User: The target is a STAS domain-containing protein from a Burkholderiales bacterium.

Target sequence: MVRNGATISIVGAITIDNVSGLIETGRAKLDPGVREIDLRGLNEVDSSAIGLLLEWQRSAQARHGVCLRFTNLPENLRSLATLYDVLELIPAS

Starting nanobody: QVQLVESGGGSVQPGESLRLSCQASGRTSALYSMAWYRQAPGKQRELVARIYSDGSLEYGDSAWGRFTISRDNTRNTVYLQMTSLNVEDTAVYYCNGLLLLNPRIGRMVSYWGRGTQVTVSS

Computed backbone of the complex, before any changes:
């Protein structure tokens, strides 16, 4: 996860294999100044990725009163969410 | 893993046509979709066209009636037929392959080719 101003970029993978670590990293790095999560760099996902985005949004709202903006939804995540009929649950802009 | 190799790029004049090819090798049986993206200087990469394994198609706004994606399953090759090219079509064109590795958990992995340059100039 790479921070640039109010934006955190995530690259590589969000899968069941790493999602627990990403929850911990998000708790440490998603301070009140973070407003955007840039998803352009994701090249591997599974169903746990959708859960992680929802958890990060819930945590940001509960801990800091902040609504995160998820940007540049990559096709792998869009296709996955479409396949499971949960695209509307993804808080993307 | 999948390897994607683009070919067919080059320099042409406005109004001319080009046909790009993308040949996939490796674990091609897991391909969920193949697509063409392009990135012009100073712009973000954008979808041009996508073909899904079931044959359904998706076109980006830039393709608008001028570009056609097609597939030759016997060669694991996807084509982009571009017609009526103009200078705004100048870009690096990238092949994308999206693999569905484990349908039970929805594991999807994206692979990219190195790109092929298309230049349209008078």
């Amino acid at each position: 996860m790479v921070r640039n101003g109010a934006t955190i970029s995530i690259v590589g993978a969000i899968t069941i294999d790493n999602v627990s670590g990403l929850i911990e990293t998000g708790r440490a790095k998603l301070d009140p100044g973070v407003r955007e999560i840039d998803l352009r760099g994701l090249n591997e996902v599974d169903s746990s990725a959708i859960g992680l985005l929802l958890e990060w949004q819930r945590s940001a709202q509960a801990r800091h009163g902040v609504c995160l903006r998820f940007t540049n939804l990559p096709e792998n995540l869009r296709s996955l969410a479409t396949l499971y009929d949960v695209l509307e649950l993804i808080p993307a802009s | 893993q999948v390897q994607l190799v683009e070919s067919g790029g080059g320099s042409v004049q406005p109004g001319e046509s080009l046909r790009l090819s993308c040949q996939a090798s490796g674990r091609t049986s897991a391909l969920y979709s193949m697509a063409w993206y392009r990135q012009a200087p100073g712009k973000q990469r954008e979808l041009v066209a996508r073909i899904y394994s079931d044959g359904s198609l998706e076109y980006g706004d830039s393709a608008w009636g001028r570009f056609t994606i097609s597939r030759d399953n016997t060669r694991n090759t996807v084509y982009l037929q571009m017609t009526s090219l103009n200078v705004e079509d100048t870009a690096v064109y990238y092949c994308n392959g999206l693999l569905l590795l484990n349908p039970r958990i929805g594991r999807m992995v994206s692979y990219w080719g190195r790109g092929t340059q298309v230049t349209v100039s008078s």

All structures and outcomes here come from computational predictions, not from measurements of binding.

Does glycine in place of the nanobody's Arg50, numbered sequentially, enhance binding?

Expert: No, it reduces predicted binding. Arg50, in CDR2, lies against the target's Glu75 and forms a salt bridge with it, though it also sits near the like-charged Arg78. The variant has no reliable pose, plausibly because glycine supplies neither reach nor charge.

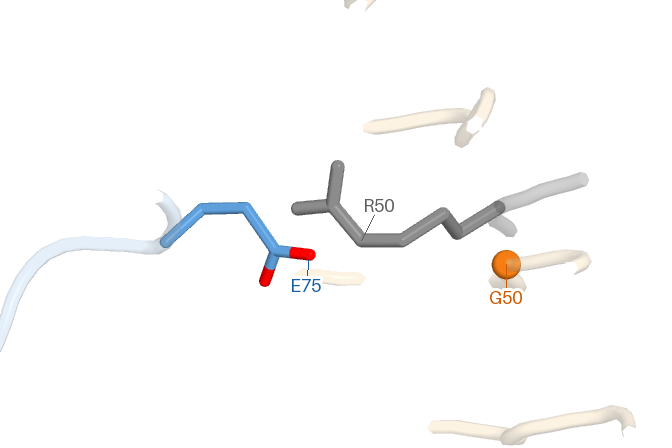
Glycine in place of Arg50 near Glu75, with the old side chain gray, the new residue orange and target residues blue. Only one of the repeated predictions is pictured each time, with dashes for its possible hydrogen bonds; the text counts only contacts that most of the models share.

User: Does phenylalanine in place of Tyr52 strengthen or weaken the complex?

Expert: Neither, by prediction, so the starting design stays. Tyr52, in CDR2, hydrogen-bonds to the target's Arg78. Phenylalanine lacks the hydroxyl and keeps no consistent contact, suggesting that this bond contributes little.

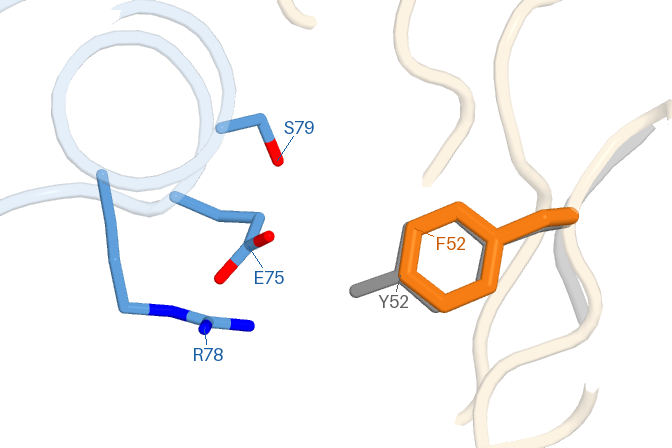
Phenylalanine in place of Tyr52, with the target's Glu75, Arg78 and Ser79.

User: Does valine in place of Met108 make this a better binder?

Expert: No, a worse one in the model. Met108, in CDR3, pairs its backbone with the target's Val45 and nestles against Asn76, Ser79 and Leu80. The variant's placement is uncertain; short, branched valine probably cannot fill that space.

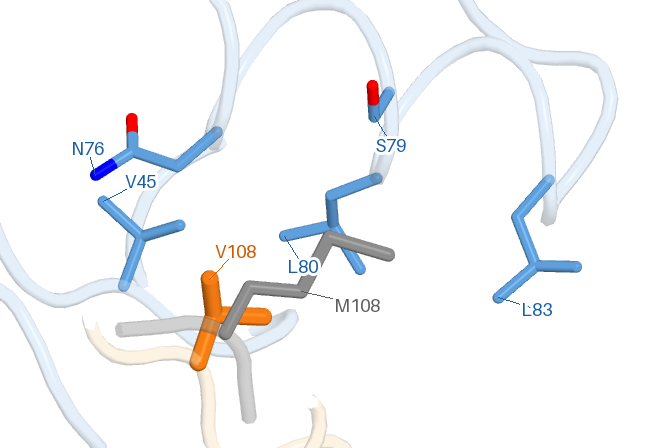
Valine in place of Met108, overlaid on the earlier pose, with the target's Val45, Asn76, Ser79 and Leu80.

User: Evaluate tryptophan in place of Ser110 against the current lead.

Expert: It probably underperforms. Ser110, in CDR3, makes a backbone-to-backbone hydrogen bond with the target's Asn43. No dependable pose emerges with tryptophan, whose bulk may keep the backbones apart.

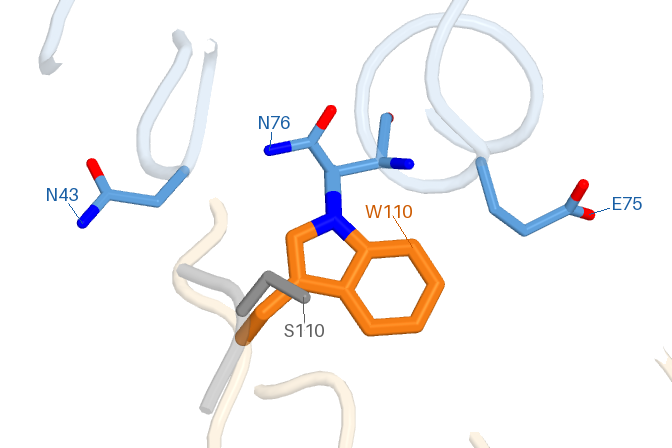
Tryptophan in place of Ser110, with the target's Asn43, Glu75 and Asn76.

User: Does tryptophan in place of Tyr52 enhance binding?

Expert: No, predicted binding falls. Tyr52's bond to the target's Arg78 gives way to an unsettled complex. Since phenylalanine also lacks that bond and is tolerated, the larger ring is the likelier problem.

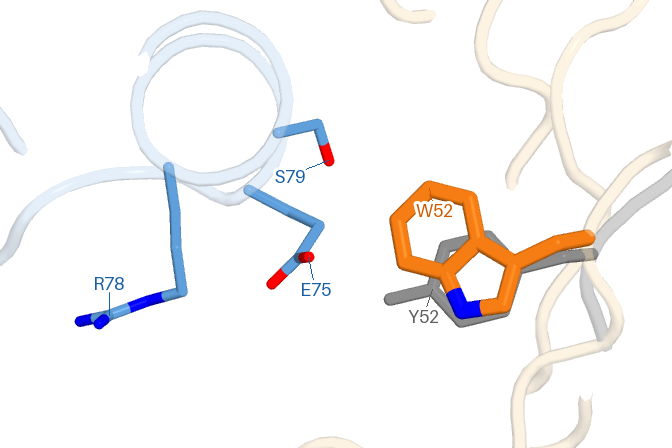
Tryptophan in place of Tyr52, with the target's Glu75, Arg78 and Ser79.

User: Does asparagine in place of Ser110 strengthen or weaken the complex?

Expert: It weakens the modelled complex. Serine's backbone pairs with the target's Asn43, whereas this variant cannot be placed with confidence. Asparagine is polar too, so polarity alone seems insufficient, and its longer side chain may fit poorly.

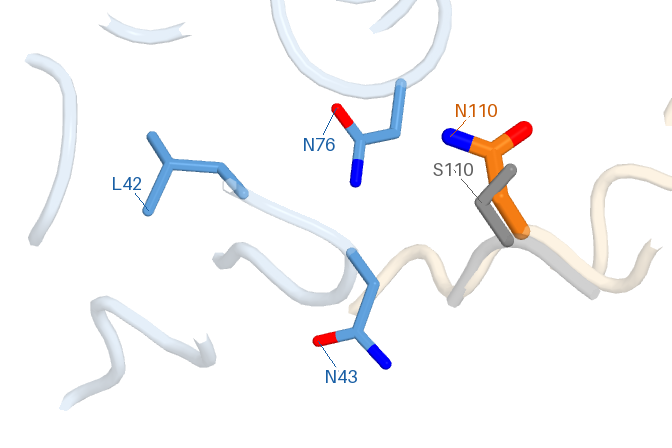
Asparagine in place of Ser110, with the target's Leu42, Asn43 and Asn76.

User: Does threonine in place of Val109 make a better binder?

Expert: No, it is predicted to be worse. Val109, in CDR3, rests against the target's Glu44, and with threonine the pose becomes doubtful. The two are nearly the same shape, so swapping a methyl for a hydroxyl probably sacrifices useful nonpolar contact.

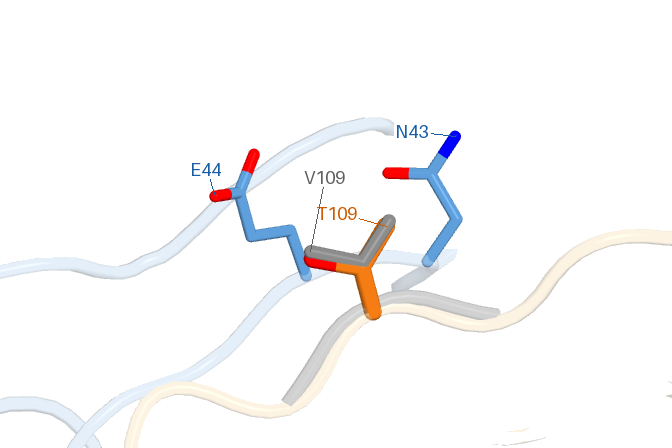
Threonine in place of Val109, with the target's Asn43 and Glu44.

User: How does phenylalanine in place of Arg107 compare with the current lead?

Expert: It probably falls short. Arg107, in CDR3, forms a salt bridge with the target's Glu44. The variant has no clear binding arrangement, likely because a neutral ring cannot replace that charge pairing.

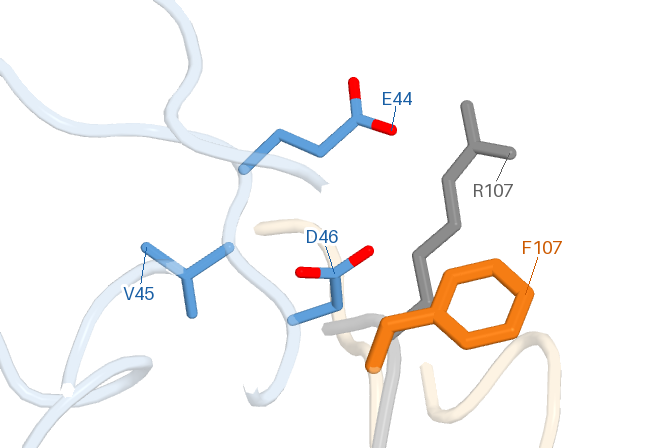
Phenylalanine in place of Arg107, overlaid on the earlier pose, with the target's Glu44, Val45 and Asp46.

User: Does lysine in place of Glu58 enhance binding?

Expert: Yes, it enhances predicted binding and becomes the current lead. Glu58, in CDR2, forms a salt bridge with the target's Arg78 but sits close to the like-charged Glu75. Lysine loses the bridge and is itself near the positive Arg78. Relieving the repulsion from Glu75 may outweigh those costs, though the contacts alone don't explain the gain.

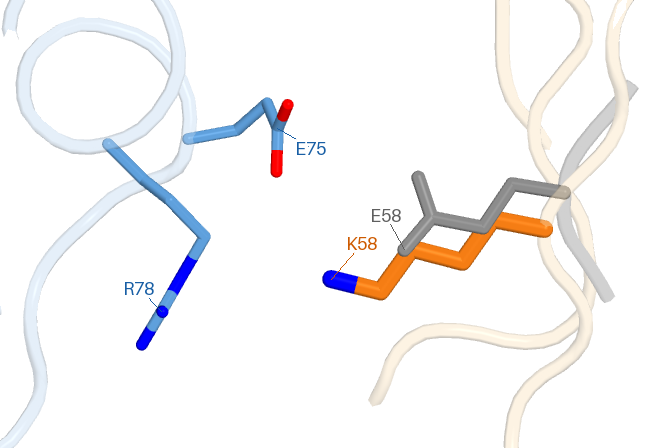
Lysine in place of Glu58, with the target's Glu75 and Arg78.

User: Does arginine in place of Met108 strengthen or weaken the complex?

Expert: It weakens it greatly in the prediction. Methionine fits against the target's Asn76, Ser79 and Leu80, while arginine yields no trustworthy pose. It has the length valine lacks, but probably forces a charge into a site suited to a nonpolar chain.

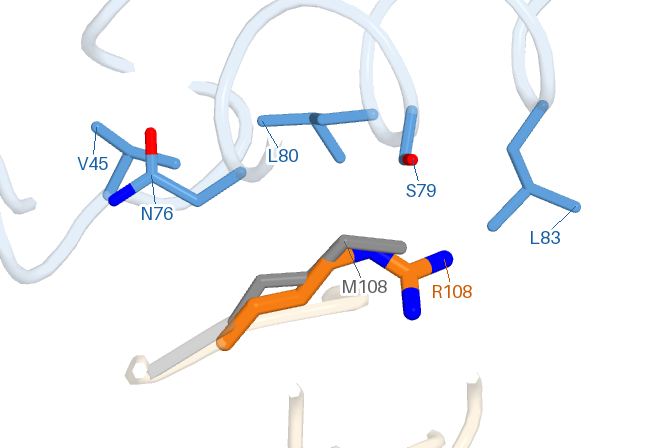
Arginine in place of Met108, overlaid on the earlier pose, with the target's Val45, Asn76, Ser79 and Leu80.

User: Does glycine in place of Ala30 make a better binder?

Expert: No, a worse one, as computed. Neither residue at this CDR1 position holds a steady contact with the target. Elsewhere, the nanobody's Ser110 gains packing on the target's Asn43, while its Met108 loses touch with the target's Leu80. The effect seems indirect, perhaps arising from a more flexible loop.

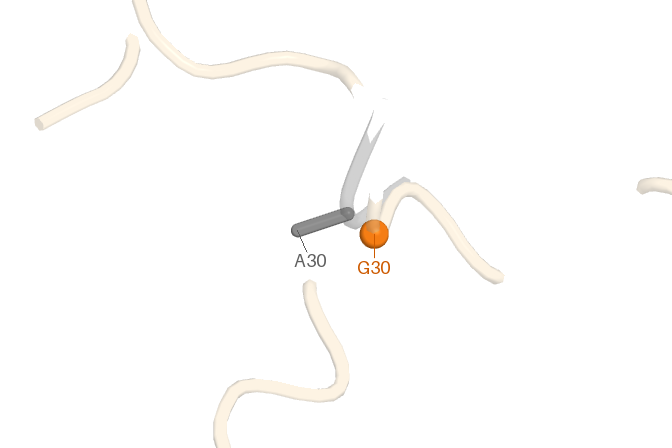
Glycine in place of Ala30, with no target residue close enough to be drawn.

User: Evaluate leucine in place of Gly106 against the current lead.

Expert: It probably underperforms by a wide margin. The backbone of Gly106, in CDR3, hydrogen-bonds to the target's Tyr84, and leucine leaves the pose unresolved. There may be no room for its side chain, or the loop may need a bend that glycine adopts most easily.

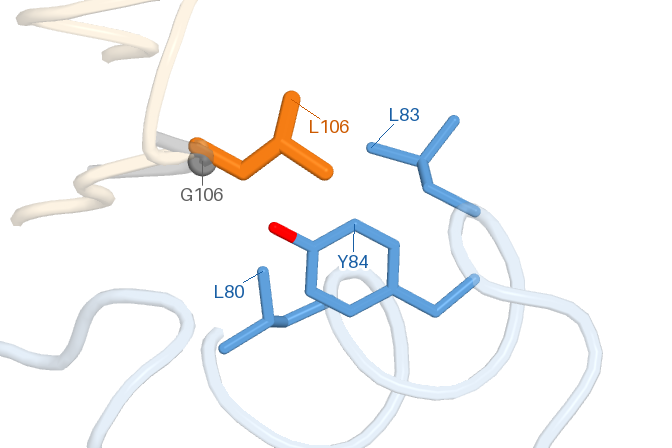
Leucine in place of Gly106, with the target's Leu80, Leu83 and Tyr84.

User: Does isoleucine in place of Leu98 enhance binding?

Expert: Yes, predicted binding improves, and this variant, which keeps Lys58, is now the current lead. Both residues at this CDR3 position lean on the target's Glu75 and Asn76, and the nanobody's Ser110 now also packs against the target's Asn43. Branching nearer the backbone may seat the loop more snugly.

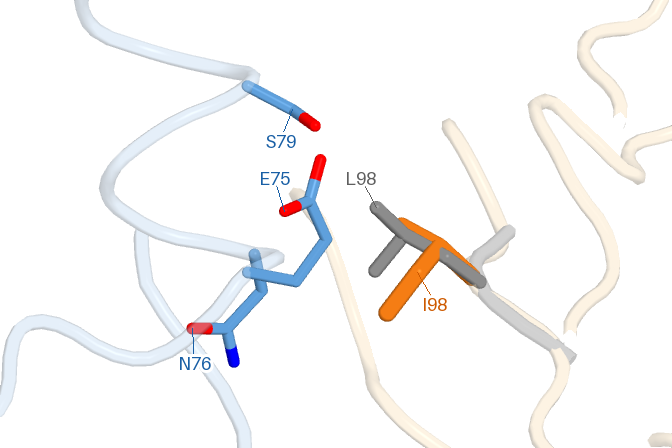
Isoleucine in place of Leu98, with the target's Glu75, Asn76 and Ser79.

User: Does tyrosine in place of Arg50 strengthen or weaken the complex?

Expert: It is expected to weaken it. Tyrosine still touches the target's Glu75 but loses arginine's salt bridge. The nanobody's Lys58 picks up a bridge to Glu75, apparently without compensating. Together with the glycine result, this suggests that position 50 benefits from positive charge as well as reach.

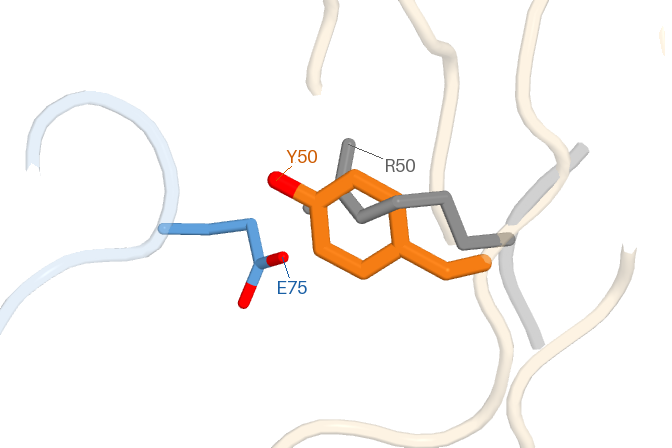
Tyrosine in place of Arg50, with the target's Glu75.

User: On the current lead, does phenylalanine in place of Tyr52 make a better binder?

Expert: No, it's about the same in the model and is not kept. Here Tyr52 hydrogen-bonds to the target's Glu75, whereas phenylalanine only grazes Glu75 and Ser79. The nanobody's Lys58 gains a salt bridge to that glutamate, which may offset the loss. Again the hydroxyl looks dispensable.

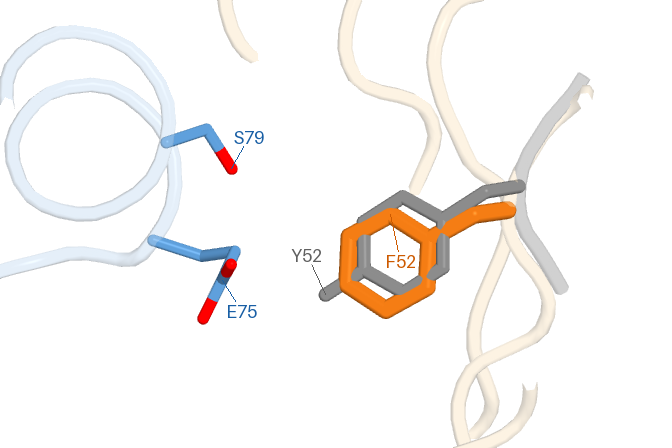
Phenylalanine in place of Tyr52, with the target's Glu75 and Ser79.

User: How does threonine in place of Ser110 compare with the current lead?

Expert: It probably outperforms it, and takes over as the current lead. Threonine keeps serine's backbone bond and packing with the target's Asn43 and adds a hydrogen bond to Asn76. Unlike tryptophan or asparagine, it retains a hydroxyl close to the backbone, and its methyl may help orient that group.

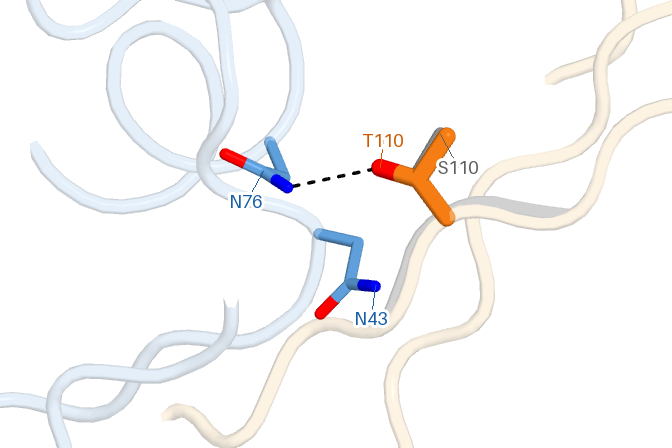
Threonine in place of Ser110, with the target's Asn43 and Asn76.

User: Does aspartate in place of Arg107 enhance binding?

Expert: No, it sharply reduces predicted binding. Arginine pairs with the target's Glu44, whereas aspartate gives no credible pose. A negative charge near Glu44 and Asp46 probably turns attraction into repulsion, which fits a larger drop than with neutral phenylalanine.

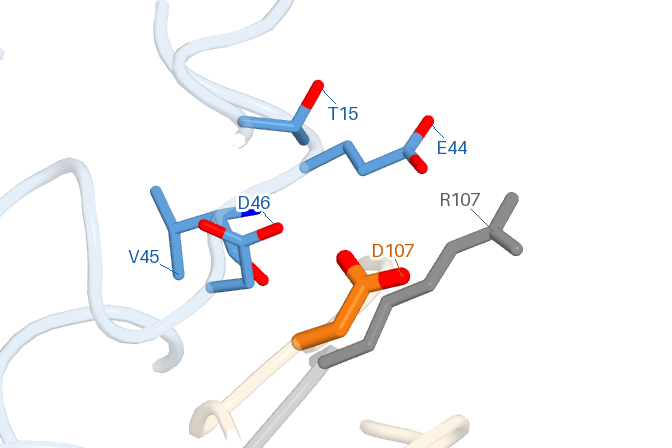
Aspartate in place of Arg107, overlaid on the earlier pose, with the target's Glu44, Val45 and Asp46.

User: Does histidine in place of Leu100 strengthen or weaken the complex?

Expert: Neither, as modelled, so leucine stays. Both residues at this CDR3 position contact the target's Leu83, although the nanobody's Ile105 stops packing on the target's Asp46. The site seems to tolerate a more polar side chain of similar size.

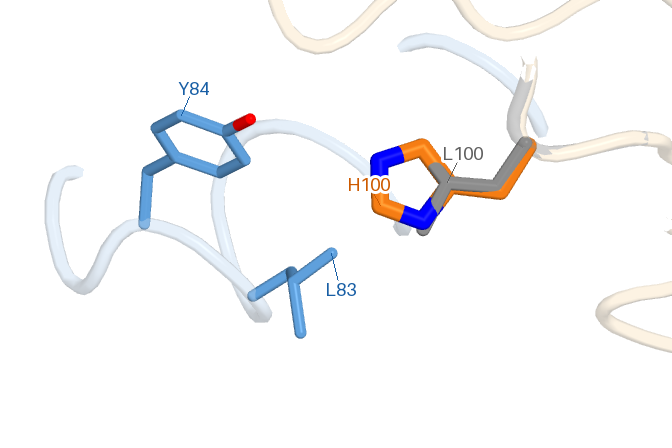
Histidine in place of Leu100, with the target's Leu83 and Tyr84.

User: Which design is best overall?

Expert: The one carrying Lys58, Ile98 and Thr110. It is predicted to bind far better than the start, with a confidently modelled interface.

Final sequence: QVQLVESGGGSVQPGESLRLSCQASGRTSALYSMAWYRQAPGKQRELVARIYSDGSLKYGDSAWGRFTISRDNTRNTVYLQMTSLNVEDTAVYYCNGILLLNPRIGRMVTYWGRGTQVTVSS

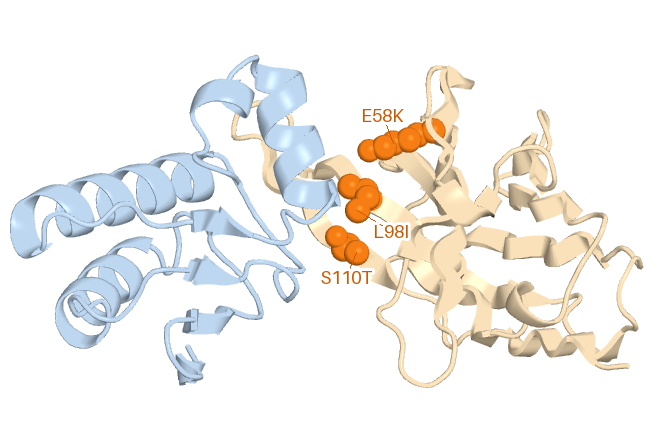
The whole final complex, with the target pale blue, the nanobody pale orange and the side chains that differ from the start as orange spheres.

User: What does this target want from a binder?

Expert: The predictions favor a CDR3 that runs along the target's loop, with the nanobody's Thr110, Met108 and Ile105 pairing backbone to backbone with the target's Asn43, Val45 and Ser47. Along that stretch they prefer glycine at 106 beside the target's Tyr84, positive arginine at 107 and nonpolar valine at 109 against its Glu44, a long uncharged chain at 108 reaching its Leu80, and a small hydroxyl-bearing residue at 110, ideally threonine, for its Asn76.

Around the target's helical Glu75, they favor isoleucine at nanobody position 98 and positive residues at 50 and 58, although neither forms a salt bridge in the final model. Position 52 accepts tyrosine or phenylalanine, and 100 accepts leucine or histidine.

They disfavor tryptophan at 52 or 110, asparagine at 110, leucine at 106, a short or positively charged residue at 108, a hydroxyl at 109, and losing or especially reversing the charge at 107. Glycine at 30 also fares worse, so even a residue without steady target contact can matter.